# Antibody mutations against a GIY-YIG nuclease family protein

The target is a GIY-YIG nuclease family protein from Gammaproteobacteria, possibly a single domain of it. The site spans a run of strand residues and nearby helices, and the binder is an antibody Fv. All structures and binding effects here were computed, not observed.

Target sequence: MTRRKANQYFHVYILVSQSAESVVKVGKANNLSRTRSLARMGYAGRHDWSHIASFPMNSNHEALALESLVIAKLSNQGYKLPRMSWTNLINGKPSYADECFSCSAEHAITVANEMASLIEQHI

Starting antibody: VH: EVQLVESGGDLVKPGGSLKLSCAASGFTFKAFHMSWVRQTPDKRLEWVATIRNKGNKTYYPDTVKGRFTISRDNAKNTLYLQMSSLKSEDTAMYYCTRVFGLSIGFIGPFDYWGQGTSVTVSS VL: NIMMTQSPSSLAVSAGEKVTMNCKSSQSLLDEVLDEDALAWYQQKPGQSPKLLIYWADKRHSGVPDRFTGSGSGTDFTLTISSVQTEDLAVYYCHQSLEADKITFGGGTKLEIK

Co-folded model of the target and the binder:
């Protein structure tokens, strides 16, 4: 399967920010341009978010299930960072970041691949 | 410490066959797509083949399609390249590479390379 | 296939100088789904395997010194070394991976230290 048009799938994505110490974000979207949006907004106080993985899913339900499994696994392994307050630079409003993790990008990819395999096996 | 160790390079005559192996360690092999890249005597780099982490999809350039087969054994952490109908143009150093990132329809950059194994096709 | 053209083919500079090398693609490398330019830079020192320096056009791979900077977008890309060190003697390759079955490399730029 080659390239796909935007919005053909529901996606679970993994981003990394390496401006100081490495931080990984796990999220779900219908549109993968969120990397640039999050960087422009200053999500979690960071501007250098980059895409390192995505897992297209056939439904929003499957994407939510995968996202939840990855978050739960990384949290259970002790990587979940505390909720962070930050200011959205586009609209000036305060916000919070809850899906950030202190693990390496490689580890996040590994966990996400494992969780995706579990979903495929049961579905 | 990611390690990729290629083996099986040899001197073969045109029309011959050869099977290359790559032993992987230091990472979760089954979570990553893998590739072969070759460097010809004039130092040009040419992509040869890619296989997805599950082994369920393979990709080849037209120059080797139908002659080369990439495969993997995730239980043995080993990547293979079966080459047949070899031509003088296949003379190169063959590198085993790991693909950084995991997105369906997209093959990311090669973040780790082995030391290579030399293949010479000559009368 | 997407053609990748690197320039110059070689150059020589003194340690401490700034170096810029270019990579041009025959078509845009913007992946519209990922919103990233599918362009990477590799360094190959004499007698060694290539090593990833830059991915997504401007992201440094882990452990790459700050003096290496990738820039550009679309079809025109640049690798800059802000203050060349003697250990930077290498051939530098650009690489596009926009489509899984059409991966191509540039011809390389050889950097020598005077």
């Amino acid at each position: 399967m080659t390239r796909r048009k935007a919005n053909q799938y529901f996606h679970v994505y993994i981003l990394v920010s390496q401006s100081a110490e490495s931080v990984v974000k796990v999220g779900k979207a219908n549109n993968l341009s969120r990397t640039r949006s999050l960087a422009r907004m200053g999500y979690a106080g960071r501007h250098d978010w980059s895409h390192i993985a995505s897992f297209p899913m056939n439904s929003n339900h499957e994407a939510l299930a995968l996202e939840s499994l990855v978050i739960a696994k990384l949290s259970n392994q002790g990587y979940k960072l505390p909720r962070m307050s930050w200011t959205n630079l586009i609209n000036g409003k305060p916000s919070y970041a809850d899906e950030c993790f202190s693990c390496s990008a490689e580890h996040a990819i590994t966990v996400a691949n494992e969780m995706a395999s579990l979903i495929e096996q049961h579905i | 410490e990611v390690q990729l160790v290629e083996s099986g390079g040899d001197l073969v005559k045109p029309g011959g066959s050869l099977k290359l192996s790559c032993a992987a360690s230091g990472f979760t092999f089954k979570a990553f797509h893998m590739s072969w890249v070759r460097q010809t005597p004039d130092k040009r780099l040419e992509w040869v083949a890619t296989i997805r982490n599950k082994g369920n999809k393979t990709y080849y350039p037209d120059t080797v399609k139908g002659r080369f087969t990439i495969s993997r054994d995730n239980a043995k952490n080993t990547l293979y390249l079966q080459m047949s109908s070899l031509k003088s143009e296949d003379t190169a150093m063959y590198y085993c590479t790991r693909v950084f990132g995991l997105s369906i329809g997209f093959i990311g950059p090669f973040d780790y390379w082995g030391q290579g194994t030399s293949v010479t096709v000559s009368s | 296939n997407i053609m990748m053209t690197q320039s110059p083919s070689s150059l020589a500079v003194s340690a401490g100088e700034k170096v810029t090398m270019n990579c041009k693609s025959s078509q845009s490398l913007l992946d519209e789904v990922l919103d990233e330019d599918a362009l990477a830079w590799y360094q190959q020192k004499p007698g060694q395997s290539p090593k990833l320096l830059i991915y997504w056009a401007d992201k440094r791979h882990s452990g790459v010194p700050d003096r290496f900077t990738g820039s550009g977008s679309g079809t025109d890309f640049t690798l800059t070394i802000s203050s060349v060190q003697t250990e930077d003697l290498a051939v530098y390759y650009c690489h596009q991976s926009l489509e899984a079955d059409k991966i191509t490399f540039g011809g390389g730029t050889k950097l020598e230290i005077k």

Numbering is sequential along each chain. In the starting design, the first baseline, heavy CDR-H3 and light CDR-L2 lay along target Ser50 to Pro56. Heavy CDR-H1 rested on the target helix bearing Ile109 and Asn113, while light CDR-L1 reached target Ser33 and Arg36.

## 1. Heavy Phe32Tyr + heavy Gly105Arg + light Leu34Asn

This mutant was predicted to bind worse. Heavy Phe32 had packed against target Ile109 and light Leu34 against target His51, while heavy Gly105 had no stable partner. Adding polarity at those packing positions may have hurt, but the mutant could not be placed reliably.

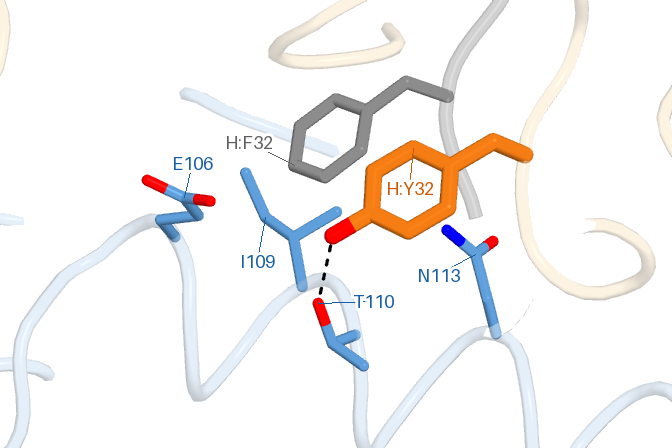
Heavy Phe32Tyr near target Glu106, Ile109, Thr110 and Asn113, with the old side chain gray, the new one orange and target residues blue. In every panel, a dashed line is a polar contact in that particular model; a bond that most other predictions lack is treated as absent in the text.

## 2. Heavy Ala31Leu + light Arg60Lys + light Asp101Thr

The modelled interface deteriorated sharply. Only heavy Ala31 had touched the target consistently, at Thr110 and Asn113. Leucine may have been too bulky against that helix, though no dependable pose emerged to show it.

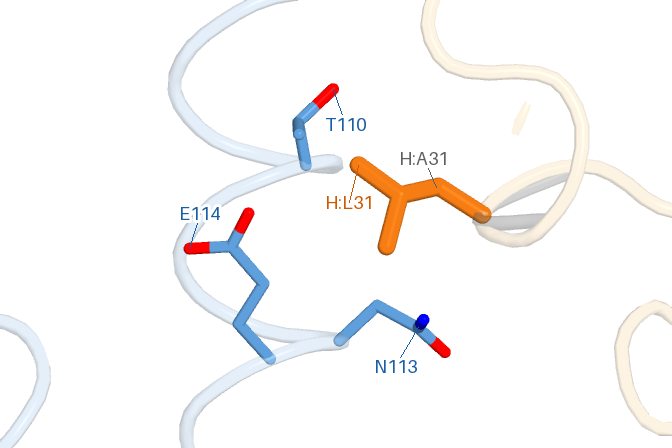
Heavy Ala31Leu, laid onto the earlier pose, beside target Thr110, Asn113 and Glu114.

## 3. Heavy Phe32Ala + heavy Phe100His + light Asp35Leu

Predicted binding was much worse. The heavy-chain phenylalanines had covered target Ile109, with Phe100 also reaching target Ile52, and light Asp35 had formed a salt bridge with target Arg36. The mutations removed hydrophobic surface and a complementary charge together, and the resulting pose was too uncertain to interpret.

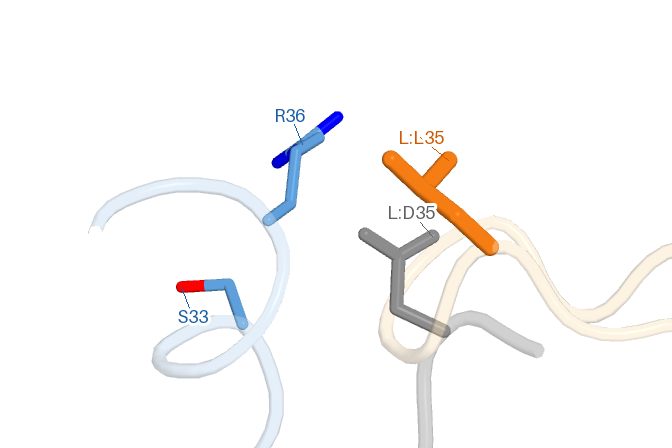
Light Asp35Leu beside target Ser33 and Arg36.

## 4. Heavy Tyr59Phe + heavy Ser103Arg + light Val33Ala

The modelled interface was about as good as the baseline's. Heavy Arg103 packed on target Pro56, giving up serine's hydrogen bond to the target Ser54 backbone. Light residue 33 moved from target Lys5 to Tyr9 and Pro56, and heavy residue 59 remained uninvolved. The exchanges may have balanced out, and the baseline was kept.

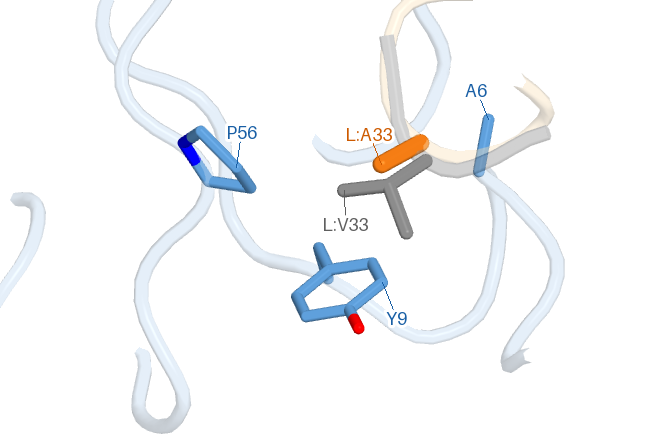
Light Val33Ala near target Ala6, Tyr9 and Pro56, with the old binder laid onto the new pose.

## 5. Heavy Ala31Ser + light Glu36His

This pair was predicted to bind far worse, with no trustworthy pose. Heavy Ala31 had sat against target Thr110 and Asn113, and light Glu36 had only grazed target His51. These modest contacts did not explain so large a loss.

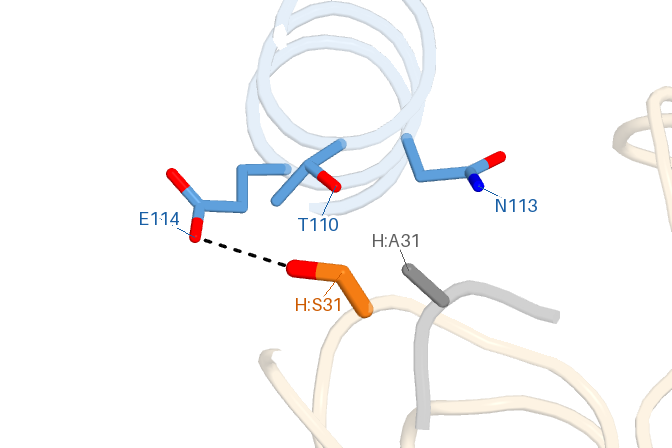
Heavy Ala31Ser beside target Thr110, Asn113 and Glu114.

## 6. Heavy Arg52Tyr + light Leu34Val

The modelled interface improved, and this mutant became the baseline. Light Val34 kept leucine's contact with target His51 and added target Leu32, while light Val33 gained target Ala6. A shorter hydrophobic side chain may have seated the loop better. Heavy residue 52 made no lasting contact in either form, but an indirect contribution remained possible.

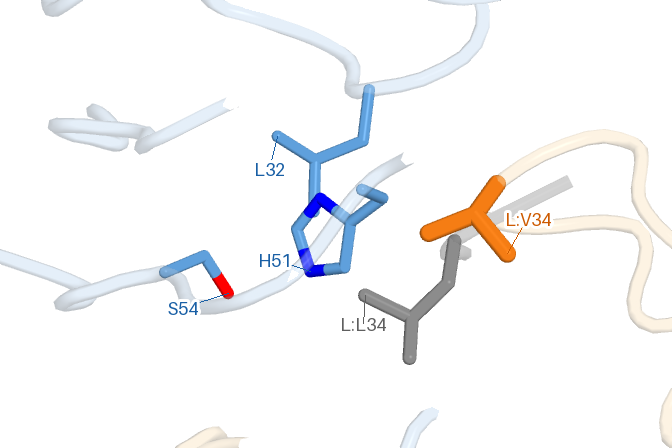
Light Leu34Val among target Leu32, His51 and Ser54.

## 7. Heavy Tyr59Trp + heavy Leu102Ile + light Lys59Arg

Predicted binding was essentially unchanged, so the baseline stayed. Heavy Ile102 retained the backbone hydrogen bonds with target Ile52 and Ser54 but lost packing on Phe55 and Asn113. Light Arg59 bonded to the target Trp49 backbone, yet brought its positive charge near target Arg36, which lost its salt bridge to light Asp35. Light Val33 gained a backbone bond with target Ser33, and heavy Trp59 found no partner.

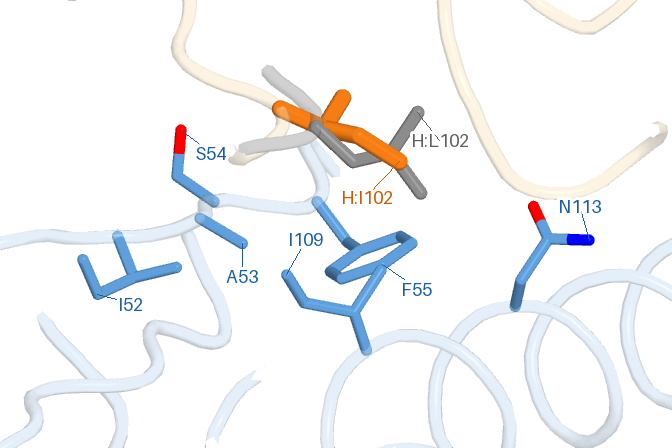
Heavy Leu102Ile beside target Ile52 to Phe55, Ile109 and Asn113.

## 8. Heavy Phe100Tyr + heavy Gly105Leu + heavy Phe106Tyr

The mutant was predicted to bind far better and became the baseline. The pose shifted, and previously idle positions engaged. Heavy Leu105 packed on target Met1 and Ala6, its backbone bonding to target Arg3. Heavy Tyr106 packed on target His51 and hydrogen-bonded to the Ala53 backbone, a bond that phenylalanine's side chain cannot make. Heavy Tyr100 kept target Ile52 and added Ala105. The wider CDR-H3 footprint probably mattered, though no mutation was tested alone.

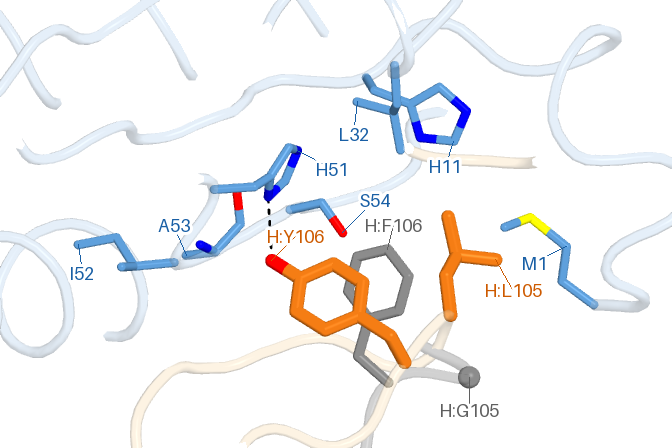
Heavy Gly105Leu + heavy Phe106Tyr near target Met1, Leu32 and His51 to Ser54.

## 9. Heavy Gly108Leu + light Val33Leu + light Ser97Thr

Predicted binding improved, and all three mutations were carried forward. Heavy Leu108 reached target Ile52, where glycine had offered no side chain, and heavy Tyr106 gained packing on target Ile52 and Ala53. Light Leu33 kept valine's contacts with target Arg3, Ala6, Leu32 and Ser33, while light Thr97 stayed out of the interface. Fuller burial of target Ile52 plausibly helped, despite light Lys59 now lying near the similarly charged target Arg36.

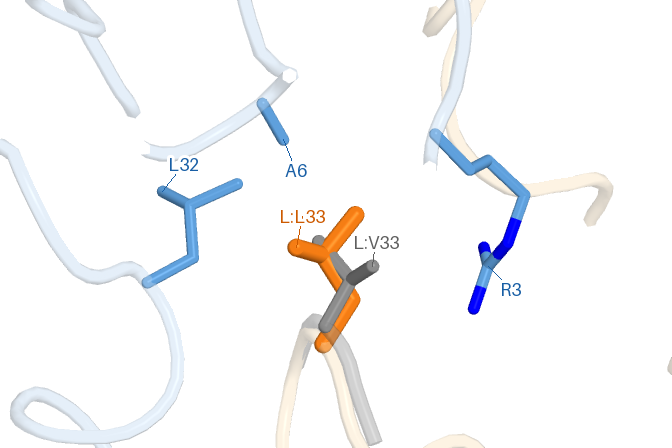
Light Val33Leu against target Arg3, Ala6 and Leu32.

## 10. Heavy Ser103Glu + light Val34Tyr + light Tyr55Gln

The modelled interface deteriorated greatly. Heavy Glu103 added hydrogen bonds to target His51 and Ala53, and light Tyr34 still touched target Leu32 and His51. However, light Gln55 kept only the hydrogen bond to target Ser50, without tyrosine's packing. Heavy Tyr106 lost target His51 and Ile52, and heavy Leu105 lost its bond to target Arg3. The larger residues at heavy 103 and light 34 may have displaced these neighbours.

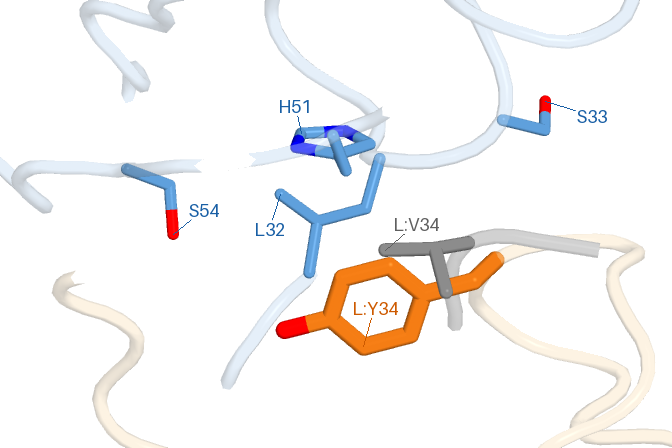
Light Val34Tyr among target Leu32, Ser33, His51 and Ser54.

## 11. Heavy Tyr106Trp + light Leu33Trp + light Trp56Thr

Much worse binding was predicted. Heavy Trp106 only brushed target His51, losing tyrosine's bond to target Ala53. Light Thr56 gave up tryptophan's packing and hydrogen bond at target His51, and light Trp33 traded target Ala6 and Leu32 for Asn7. Light Glu36 picked up the target His51 backbone but lost its salt bridge to Arg36. A looser grip on the strand was a likely cause.

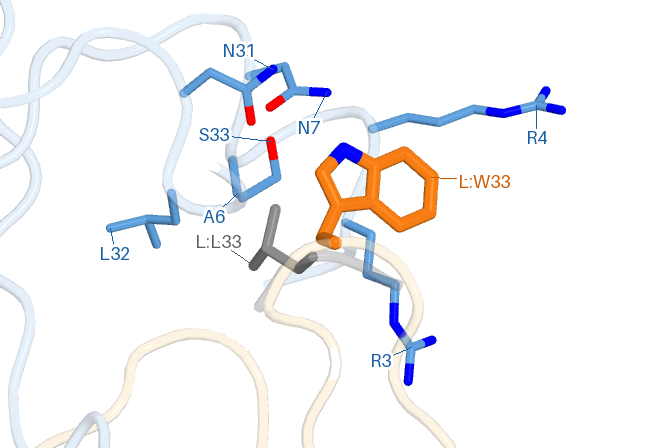
Light Leu33Trp near target Arg3, Ala6, Asn7, Leu32 and Ser33.

## 12. Heavy Tyr100Val + light Val34Ser

This mutant was predicted to bind worse. Heavy Val100 still packed on target Ile52, but heavy Tyr106 lost that contact. Light Ser34 only skimmed target Leu32 and His51, where valine had packed. The reduced hydrophobic cover apparently outweighed a regained salt bridge between light Asp35 and target Arg36.

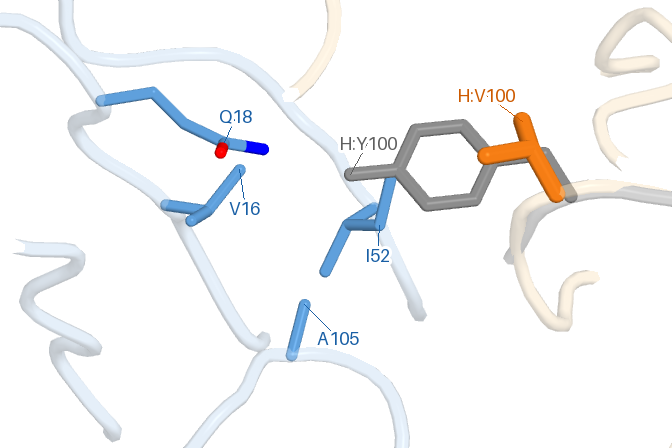
Heavy Tyr100Val near target Val16, Gln18, Ile52 and Ala105.

## 13. Heavy Leu102Ser + heavy Ile104Val

The modelled interface held roughly level, and the baseline stood. Heavy Ser102 preserved the backbone bonds with target Ile52 and Ser54, replacing leucine's packing on Phe55, Ile109 and Asn113 with a hydrogen bond to Asn113. Heavy Val104 kept target Pro56 but lost Met1. As with isoleucine, the backbone at heavy 102 seemed to matter more than the side chain.

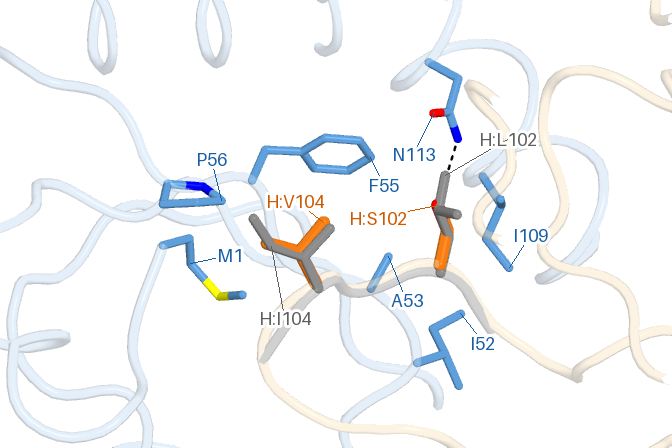
Heavy Leu102Ser + heavy Ile104Val near target Met1, Ile52, Phe55, Pro56, Ile109 and Asn113.

## 14. Heavy Tyr100Pro + heavy Leu102Phe

Predicted binding became far worse. Heavy Pro100 scarcely reached target Ile52. Heavy Phe102 packed only on target Phe55, and the backbone bonds with target Ile52 and Ser54 disappeared. Proline's rigidity or phenylalanine's bulk could have pulled the loop off the strand.

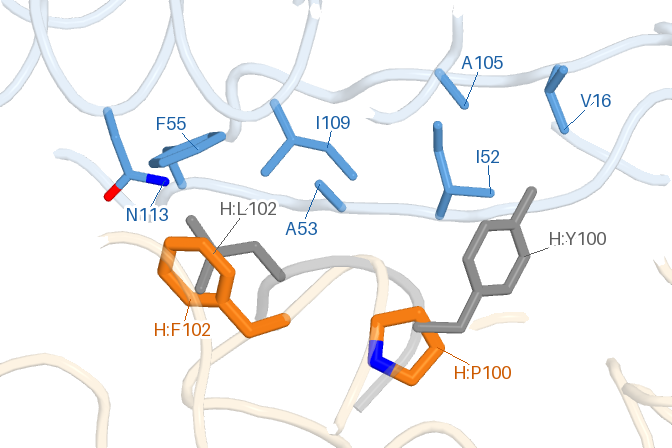
Heavy Tyr100Pro + heavy Leu102Phe near target Ile52, Phe55, Ala105, Ile109 and Asn113.

## 15. Heavy Tyr106Lys + light Leu33Arg + light Trp56Phe

The modelled interface deteriorated severely. Heavy Lys106 held none of tyrosine's contacts with target His51 to Ala53. Light Phe56 still packed on target His51 but lacked the indole NH to bond with its backbone. Light Arg33 lost target Arg3 and Ala6, perhaps repelled by the basic N-terminus. Heavy Phe32 and Leu102 also lost contacts on the target helix.

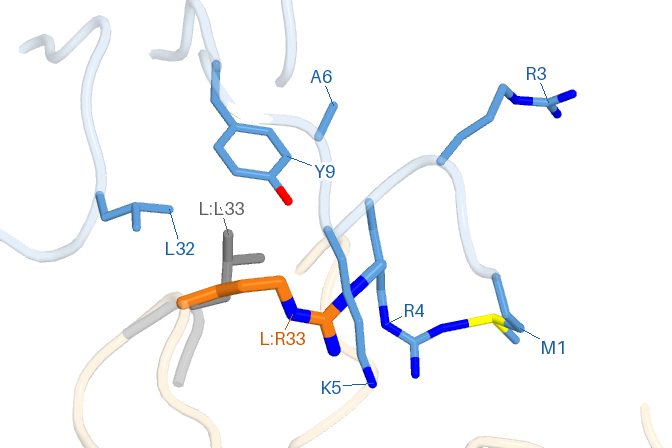
Light Leu33Arg near target Arg3, Arg4, Lys5, Ala6 and Leu32.

## What the predictions favor

The best design was mutant 9, predicted to bind far better than the start. It carried heavy Arg52Tyr + Phe100Tyr + Gly105Leu + Phe106Tyr + Gly108Leu and light Val33Leu + Leu34Val + Ser97Thr.

Final antibody: VH: EVQLVESGGDLVKPGGSLKLSCAASGFTFKAFHMSWVRQTPDKRLEWVATIYNKGNKTYYPDTVKGRFTISRDNAKNTLYLQMSSLKSEDTAMYYCTRVYGLSILYILPFDYWGQGTSVTVSS VL: NIMMTQSPSSLAVSAGEKVTMNCKSSQSLLDELVDEDALAWYQQKPGQSPKLLIYWADKRHSGVPDRFTGSGSGTDFTLTISSVQTEDLAVYYCHQTLEADKITFGGGTKLEIK

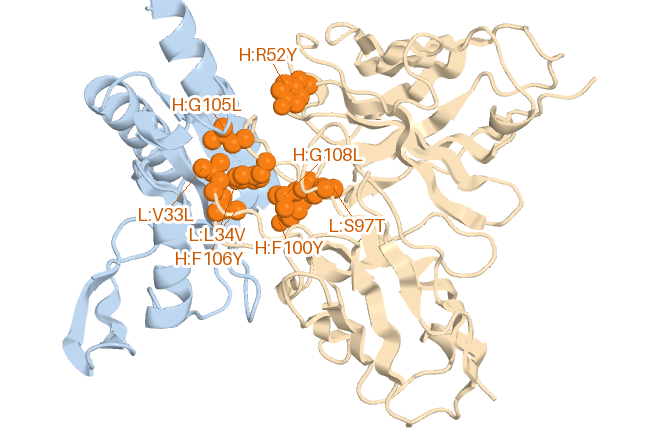
The final complex, with the target pale blue, the binder pale orange and side chains that differ from the start as orange spheres.

Mutations always came in groups, so individual preferences remain inferences. Above all, the predictions favored a close hold on target His51 to Ser54. That meant backbone pairing through heavy 102, which tolerated leucine, isoleucine or serine, and rings able to donate hydrogen bonds at heavy Tyr106 and light Trp56. Heavy Tyr100 and Leu108 supplied hydrophobic cover for target Ile52.

At the edges, the predictions favored moderate aliphatic side chains: heavy Leu105 and light Leu33 against the target's N-terminus, and light Val34 between target Leu32 and His51. They also favored keeping heavy Ala31 and Phe32 on the helix and acidic light 35 and 36 near target Arg36, although a salt bridge there never made up for losses elsewhere.

The modelled results argued against combinations that put tryptophan or arginine at light 33, a polar or large aromatic residue at light 34, or proline at heavy 100 with phenylalanine at heavy 102. They also argued against replacing heavy Tyr106 and light Trp56 together.